The surface our binder covers is a strongly acidic patch on TsaE, a tRNA threonylcarbamoyladenosine biosynthesis protein from Planctomycetaceae. Aspartates and glutamates line a mostly helical stretch, with leucines and aromatic rings among them and strands alongside.

Here is the target: MPGSESSFPKTWTYTSHDEVETAAIGAAIGRAARAGAVIALVGNLGAGKTRLTRAVAKALEVDEKLVTSPTFVLIQEYAGRLPVFHFDTYRLGSVDEFLDLGVEEYFEAGGVCLIEWADRVAGVLPDDVLRIEIDITGESTRVFKFAAHGPIAQSILNDVTRNVADAHKEG

And here is the starting minibinder, 83 residues long: QFAGLEADPEIQRHLDAAVAELLAGRLDLRPLRALRRAARRHSPSLFRRYVARQVYQRGRAQGIPSGEVRRRYKRLRAGWRRL

Co-folded model of the target and the binder:
């Protein structure tokens, strides 16, 4: 029986049928985000990682026009209600190159880390991480698989699931 | 994002010595204290990210294994809190 507070992550699956629902789930994540959050985005090209990132950042009060994937610069920083550190690991040649960016200082900076292509560096992420896998299941349909490891990630996922449940009651 | 630190002559004056001591495997606190005094004008988090970048970049350039650079950087951070 999975425990709510121990070695098993909290998991949740959400199906989005269009870009409006995807933006809404991103906004829910951003509203729930708190200092020290590390959010790991996994999914194929075109799955919507950057679109989700933009929605999350917008809910963190970042000017969404500034949010582009930092594929070549590796890390982009934005000022929102918390500092937002946006990573793209697609072009990294090794896990050591990721670590050599000094990532521990970003994880410990009291902001929100959003990491695209995070499966490439999964083994060196903090224990407390919210992993979101985005699967393409149709032209406009995406399935978001959440796995929340540790207290910060679980708190975020709890808030997101509550937010979605409340929105369902209204609509 | 590091432009203010890169342009600060007090930071740059002490950075090389502090990083060189760390990467040599000896921790002489004097260059670190000087560097931290120079950093008072800057965000502590921004300063730490900058120093980490410098340590890792220079350690790689010297051929020091990344794990060893990380261990030495972690000891810097521990000493940092005592300063």
């Amino acid at each position: 029986m999975p425990g709510s507070e121990s070695s098993f992550p909290k998991t949740w699956t959400y199906t989005s049928h269009d870009e409006v629902e995807t933006a809404a789930i991103g906004a829910a994540i951003g509203r729930a985000a708190r200092a020290g959050a590390v959010i790991a985005l996994v999914g194929n090209l075109g799955a919507g990682k950057t679109r989700l990132t933009r929605a999350v950042a917008k809910a963190l009060e970042v000017d969404e026009k500034l949010v582009t994937s930092p594929t070549f610069v590796l890390i982009q920083e934005y000022a929102g209600r918390l500092p937002v550190f946006h990573f793209d690991t697609y072009r990294l040649g090794s896990v050591d190159e990721f670590l050599d960016l000094g990532v521990e200082e970003y994880f410990e900076a009291g902001g929100v880390c959003l990491i695209e292509w995070a499966d490439r560096v999964a083994g060196v992420l903090p224990d407390d991480v919210l992993r979101i896998e985005i699967d393409i299941t149709g032209e406009s349909t995406r399935v978001f698989k959440f796995a929340a490891h540790g207290p910060i990630a679980q708190s975020i996922l709890n808030d997101v699931t509550r937010n979605v449940a409340d929105a369902h009651k209204e609509g | 994002q590091f432009a203010g630190l890169e342009a600060d002559p007090e930071i740059q004056r002490h950075l090389d010595a502090a990083v060189a001591e760390l990467l040599a495997g000896r921790l002489d606190l004097r260059p670190l204290r000087a560097l931290r005094r120079a950093a008072r004008r800057h965000s502590p988090s921004l300063f730490r990210r900058y120093v980490a970048r410098q340590v890792y970049q220079r350690g790689r350039a010297q051929g020091i294994p990344s794990g060893e650079v990380r261990r030495r950087y972690k000891r810097l951070r521990a000493g940092w809190r005592r300063l």

The binder meets this patch mainly through Arg48, Arg49, Arg53, Tyr56 and Arg60 on helix 4, Ser66 in the following loop, and Arg70, Tyr73 and Arg77 on helix 5. Every structure, and every gain, loss or tie, is computed rather than measured.

We begin with Ala52Lys, on helix 4. With this substitution, binding is expected to fall sharply relative to the starting design. Alanine only grazes the target's Gly102 and Glu105, and with lysine the binder has no reliable placement. A positive charge should suit this surface, so the likely trouble is lack of room.

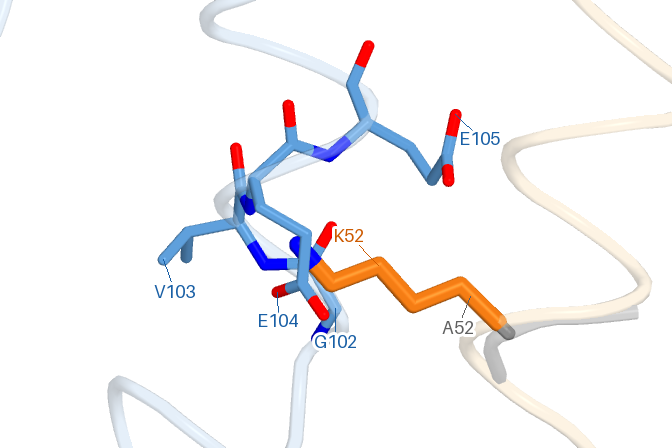
Ala52Lys overlaid on the earlier pose, with the old side chain gray, the new one orange, and target residues Gly102 to Glu105 blue. The close-ups each come from a single predicted structure, whose polar contacts are dashed; the text counts only contacts that most of the models share.

The second trial combines Gln1Ser, Gln62Ala and Ser66His, and likely beats the starting design on binding. Histidine keeps serine's hydrogen bond to the target's Asp100 and leans on Leu99 instead of Asp96. Position 1 loosens from the target's Glu77, position 62 has no lasting contact, and the binder's Arg53 gains packing and a hydrogen bond with the target's Leu101. We cannot divide the credit, and all three substitutions go forward.

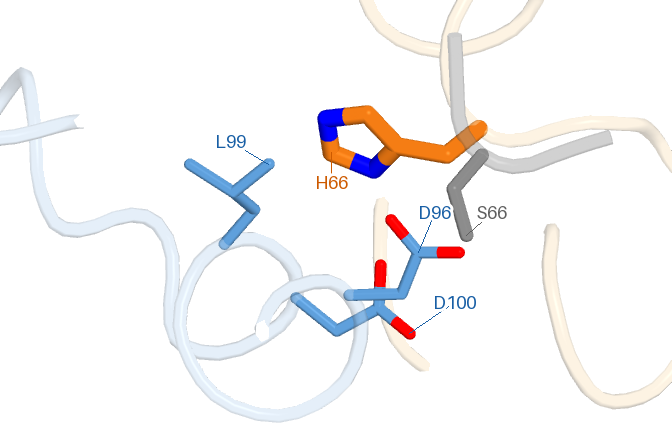
Ser66His beside the target's Asp96, Leu99 and Asp100.

The binder bearing Arg26Glu, Asp28Ser and Tyr73Val is predicted to hold the target far less tightly than the best design so far. Loop positions 26 and 28 make no steady contact either way. Valine gives up tyrosine's hydrogen bond and packing with the target's Glu105, a plausible cause, though the binder's reduced positive charge may also matter.

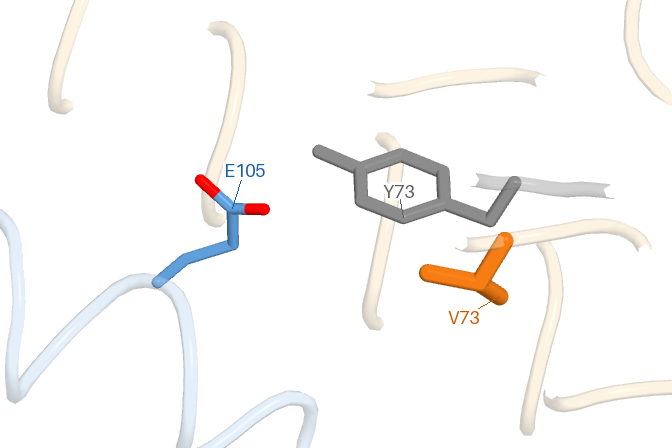
Tyr73Val with the target's Glu105.

Val69Ile, on helix 5, appears to impair predicted binding. Isoleucine is only one carbon larger, and neither residue touches the target consistently, so the contacts leave this unexplained.

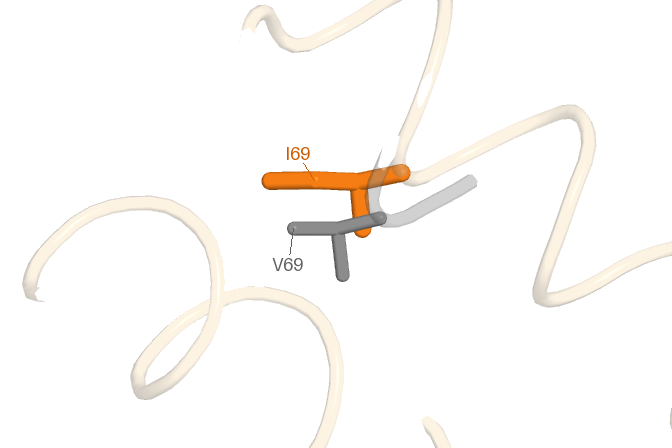
Val69Ile, with no target residue near enough to draw.

With Arg77Lys, further along helix 5, binding is expected to stay level with the best design so far. Lysine loses the packing against the target's Glu105 but keeps the salt bridges to Glu105 and Glu108, which suggests that charge is what counts here. A tie is not carried forward, so arginine stays.

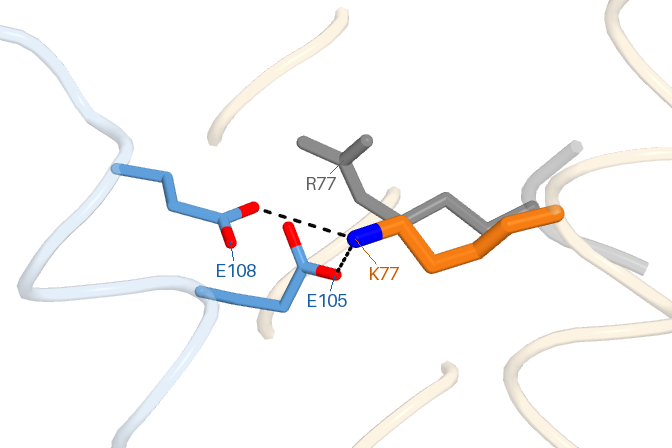
Arg77Lys with the target's Glu105 and Glu108.

The next trial pairs Arg48Tyr with Arg53Ile on helix 4, and likely loses on binding to the best design so far. Tyrosine still rests on the target's Glu105, without the salt bridge. Isoleucine still touches the target's Leu101, but cannot make arginine's hydrogen bonds to that residue's backbone and to Tyr106. The binder's Arg77 also loses its bridge to the target's Glu108. Packing alone seems a poor replacement for these polar links.

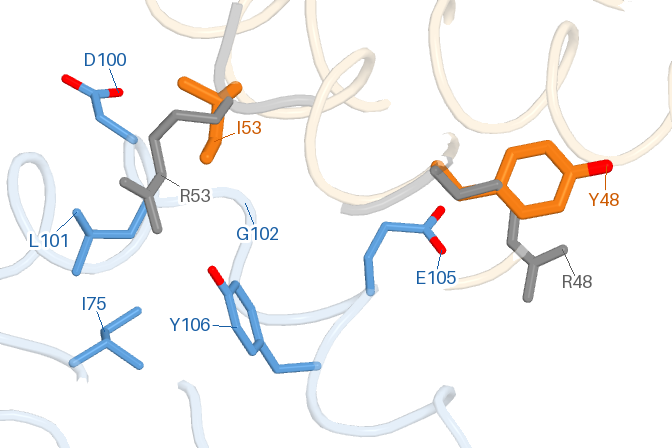
Arg48Tyr and Arg53Ile among target residues including Leu101, Glu105 and Tyr106.

Carrying Arg53His alone, the binder is modelled to engage less tightly than the best design so far. Histidine merely brushes the target's Asp100 and Leu101, and is probably too short to reach arginine's hydrogen-bond partners. A new salt bridge from the binder's Lys74 to the target's Glu108 does not make up the difference.

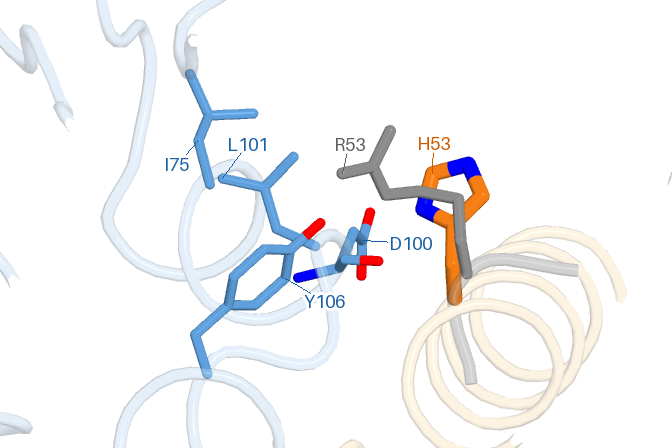
Arg53His with the target's Ile75, Asp100, Leu101 and Tyr106.

Back in the loop, His66Val appears to weaken computed binding. Valine sits against the target's Asp96 and Leu99, and the binder's Tyr56 now reaches that leucine too, but the hydrogen bond to the target's Asp100 is gone. That carboxylate presumably prefers a polar neighbour.

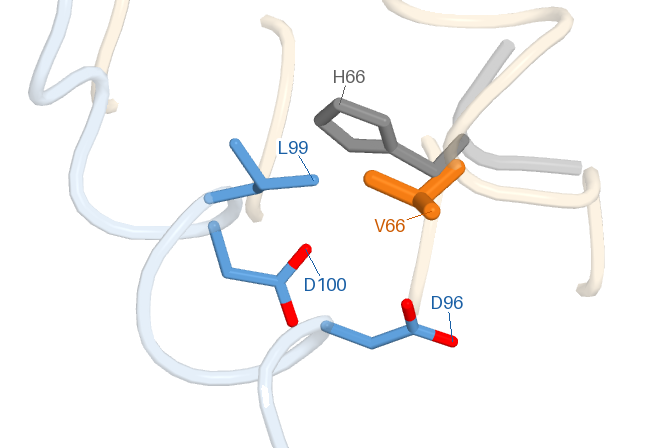
His66Val with the target's Asp96, Leu99 and Asp100.

Now take Arg49Trp, Arg53Phe and Lys74Ser together: binding is expected to drop far below that of the best design so far. The original side chains supply salt bridges to the target's Glu77 and Glu104 and hydrogen bonds to Leu101 and Tyr106, while the variant finds no dependable pose. Stripping three positive charges from this face is a likely reason, and the bulky rings may also fit badly.

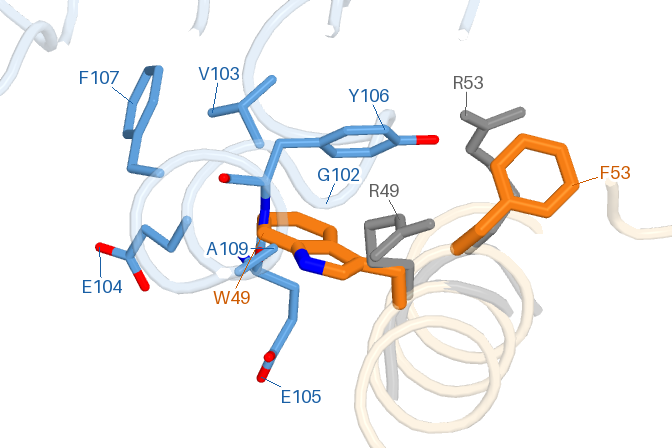
Arg49Trp and Arg53Phe overlaid on the earlier pose, near target residues including Glu104, Glu105 and Tyr106.

Against the best design so far, His66Leu likely loses heavily on binding. Histidine's contacts with the target's Leu99 and Asp100 give way to an uncertain placement. Like valine, leucine has no side-chain hydrogen bond to offer, though that does not explain why it fares worse.

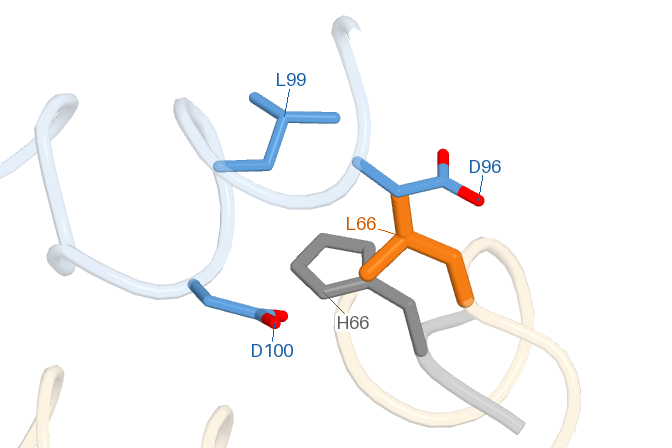
His66Leu with the target's Asp96, Leu99 and Asp100.

The binder bearing His66Ser and Arg77Lys is predicted to engage about as tightly as the best design so far. Serine preserves the hydrogen bond to the target's Asp100, and lysine the bridges to Glu105 and Glu108. The binder's Arg70 gains bridges to the target's Asp96 and Asp100, while the binder's Arg53 loses its hydrogen bond to the target's Leu101. Since Arg77Lys alone also ties, serine seems about as good as histidine. Neither substitution is kept.

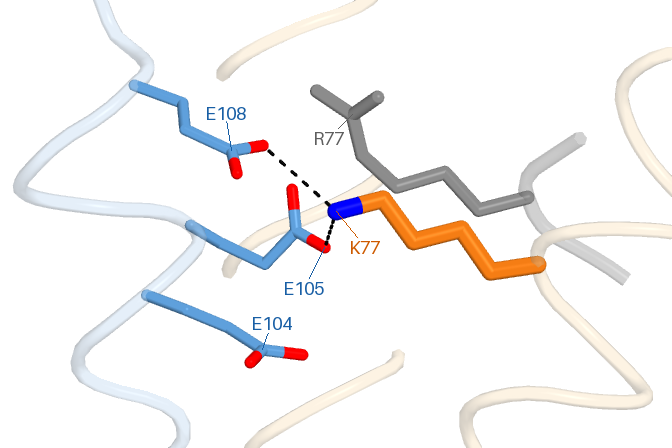
Arg77Lys with the target's Glu104, Glu105 and Glu108.

Together, Ala52Arg, His66Ile and Arg77Asn appear to impair predicted binding severely, and no convincing complex forms. Arginine may crowd alanine's place near the target's Gly102, isoleucine cannot replace the hydrogen bond to Asp100, and asparagine lacks the charge to bridge Glu105 and Glu108. Any of these could contribute.

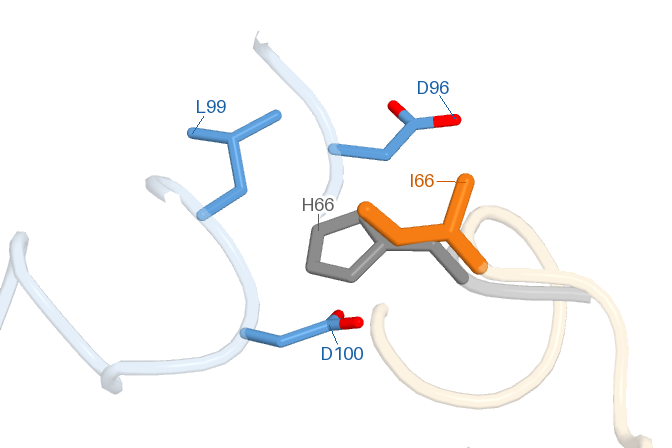
His66Ile overlaid on the earlier pose, with the target's Asp96, Leu99 and Asp100.

Once Arg49Gln and Arg60Met are made on helix 4, binding is expected to decrease steeply relative to the best design so far. These arginines pair with the target's Glu77 and Asp100 respectively, and the first also lies against Phe85, Glu105 and Tyr106. With neutral replacements the binder cannot be placed reliably, plausibly because both anchors go at once.

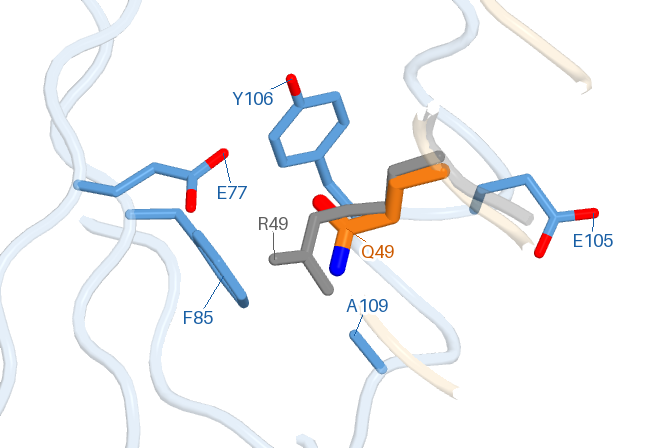
Arg49Gln overlaid on the earlier pose, near target residues including Glu77, Phe85 and Tyr106.

The trial of His14Arg, His66Ile and Tyr73Ala likely loses on binding by a wide margin. His14, on helix 2, has no regular target contact, but the other two positions donate hydrogen bonds to the target's Asp100 and Glu105. Their nonpolar replacements cannot, which may be why no clear pose emerges.

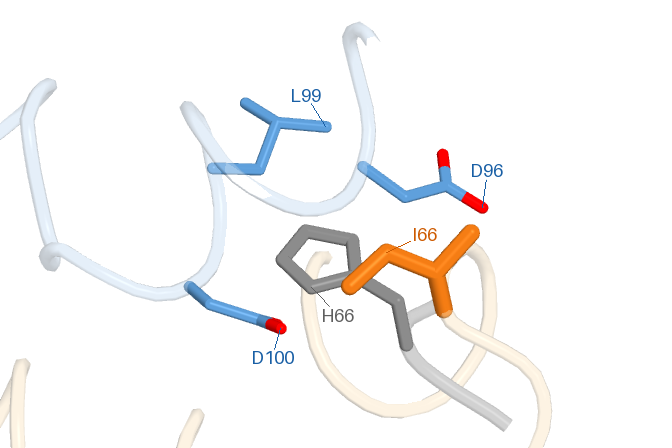
His66Ile with the target's Asp96, Leu99 and Asp100.

With Tyr73Gln and Gly79Ala on helix 5, the binder is modelled to grip more tightly than the best design so far. The pose shifts: position 73 leaves the target's Glu105 to hydrogen-bond with the backbone of Asp100 and nestle against Asp100 and Gly102. The binder's Arg53 switches from the target's Leu101 backbone to that of Ile75, and the binder's Tyr56 and His66 pick up the target's Leu101 and Glu97, respectively. A slimmer polar residue may permit this seating, while Ala79, with no steady contact, may stabilize the helix. Both substitutions go forward.

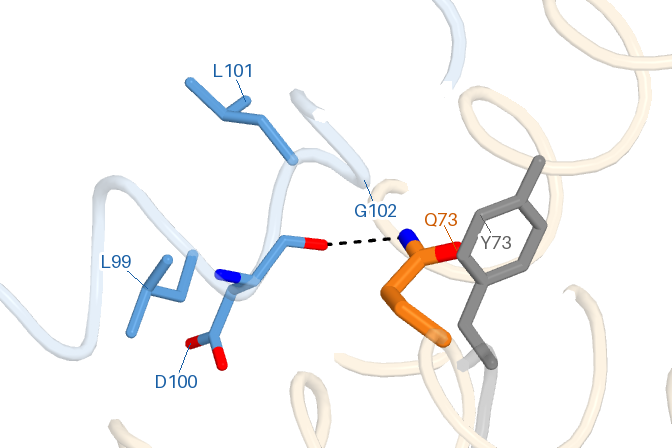
Tyr73Gln, with the old binder overlaid on the new pose, beside target residues Leu99 to Gly102.

In this new setting, Arg53Gln appears to reduce predicted binding greatly. Arginine hydrogen-bonds to the target's Ile75 backbone and Tyr106, whereas glutamine only skims Asp100. As with histidine, polarity seems insufficient without arginine's reach and charge.

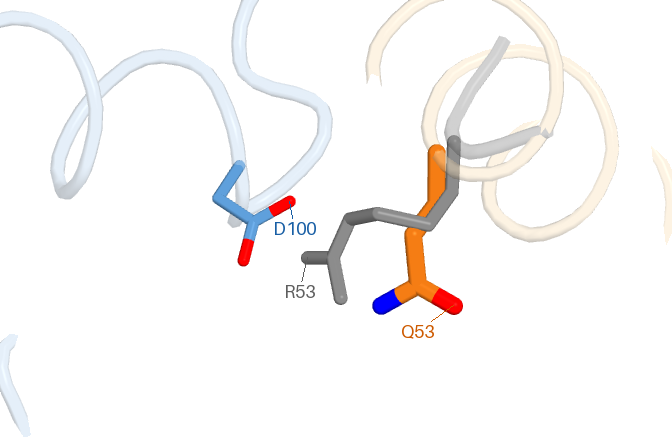
Arg53Gln, with the old binder overlaid on the new pose, beside the target's Asp100.

With Phe2Arg and Arg49His, binding is expected to fall well short of the best design so far, a large loss. Phe2, on helix 1, rests on the target's Glu77, while Arg49 bridges that glutamate and lies along Phe85, Glu105 and Tyr106. The variant has no trustworthy pose, suggesting that a charge at position 2 cannot stand in for this arrangement.

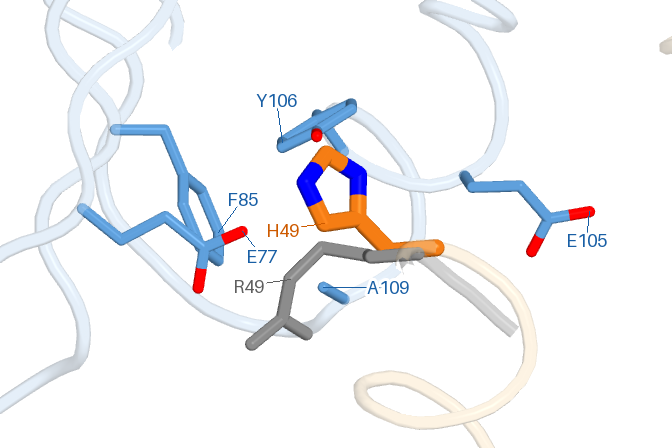
Arg49His overlaid on the earlier pose, near target residues including Glu77, Phe85 and Tyr106.

Against the best design so far, Pro31Ala likely wins on binding by a wide margin. Neither residue at this helix 3 position makes steady target contact, yet the backbone of the binder's Glu68 gains a hydrogen bond to the target's Asp100. The effect seems indirect: alanine generally suits helices better than proline and may let the fold settle differently. The substitution is kept.

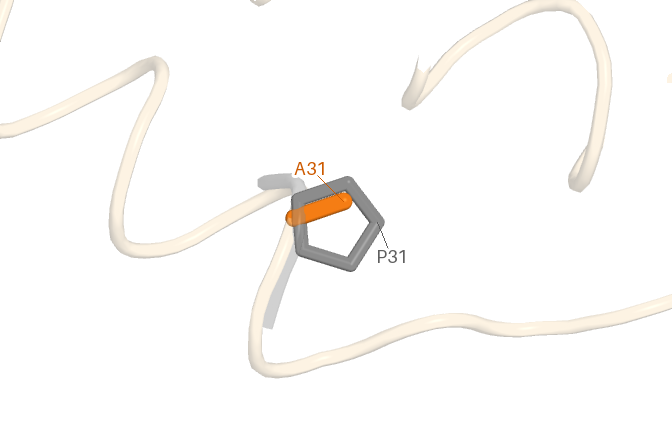
Pro31Ala, with no target residue near enough to draw.

That gives us the best design overall, carrying Gln1Ser, Pro31Ala, Gln62Ala, Ser66His, Tyr73Gln and Gly79Ala. It is predicted to bind far better than the start, with a confidently modelled interface.

Here is its sequence: SFAGLEADPEIQRHLDAAVAELLAGRLDLRALRALRRAARRHSPSLFRRYVARQVYQRGRAAGIPHGEVRRRQKRLRAAWRRL

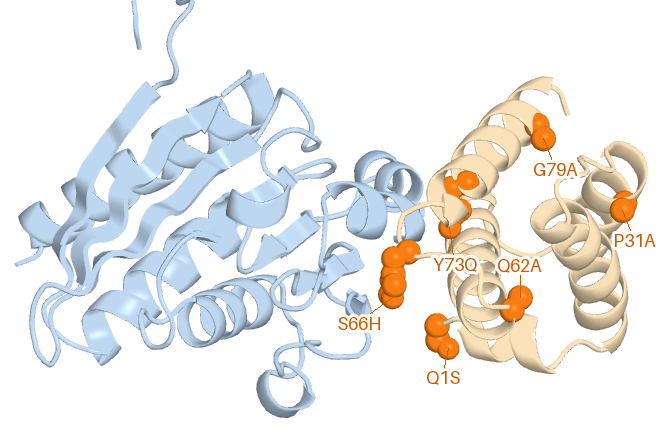
The whole final complex, with the target pale blue, the binder pale orange, and side chains that differ from the start as orange spheres.

So what does this target want? The predictions favor long, positive side chains in particular places. On helix 4, Arg49 pairs with the target's Glu77 beside Phe85 and Tyr106, Arg53 hydrogen-bonds to that same tyrosine, and Arg48 bridges to the target's Glu105. On helix 5, Arg70 and Arg77 meet the target's Asp96 and Glu108, and lysine serves equally at 77 in the earlier pose. The binder's rings add packing, Phe2 on the target's Glu77 and Tyr56 on the target's Leu74, Asp100 and Leu101.

They also favor hydrogen-bond donors around the target's Asp100, finally supplied by the binder's Gln73 and its backbone from Gly67 to Arg70. Binder position 66 does best with histidine or serine, position 52 with its small alanine, and position 31 with alanine in place of proline. What the predictions discourage is a long side chain at 52, a branched hydrophobic one at 66, and giving up Arg49 or Arg53, since every variant lacking either is expected to bind less well.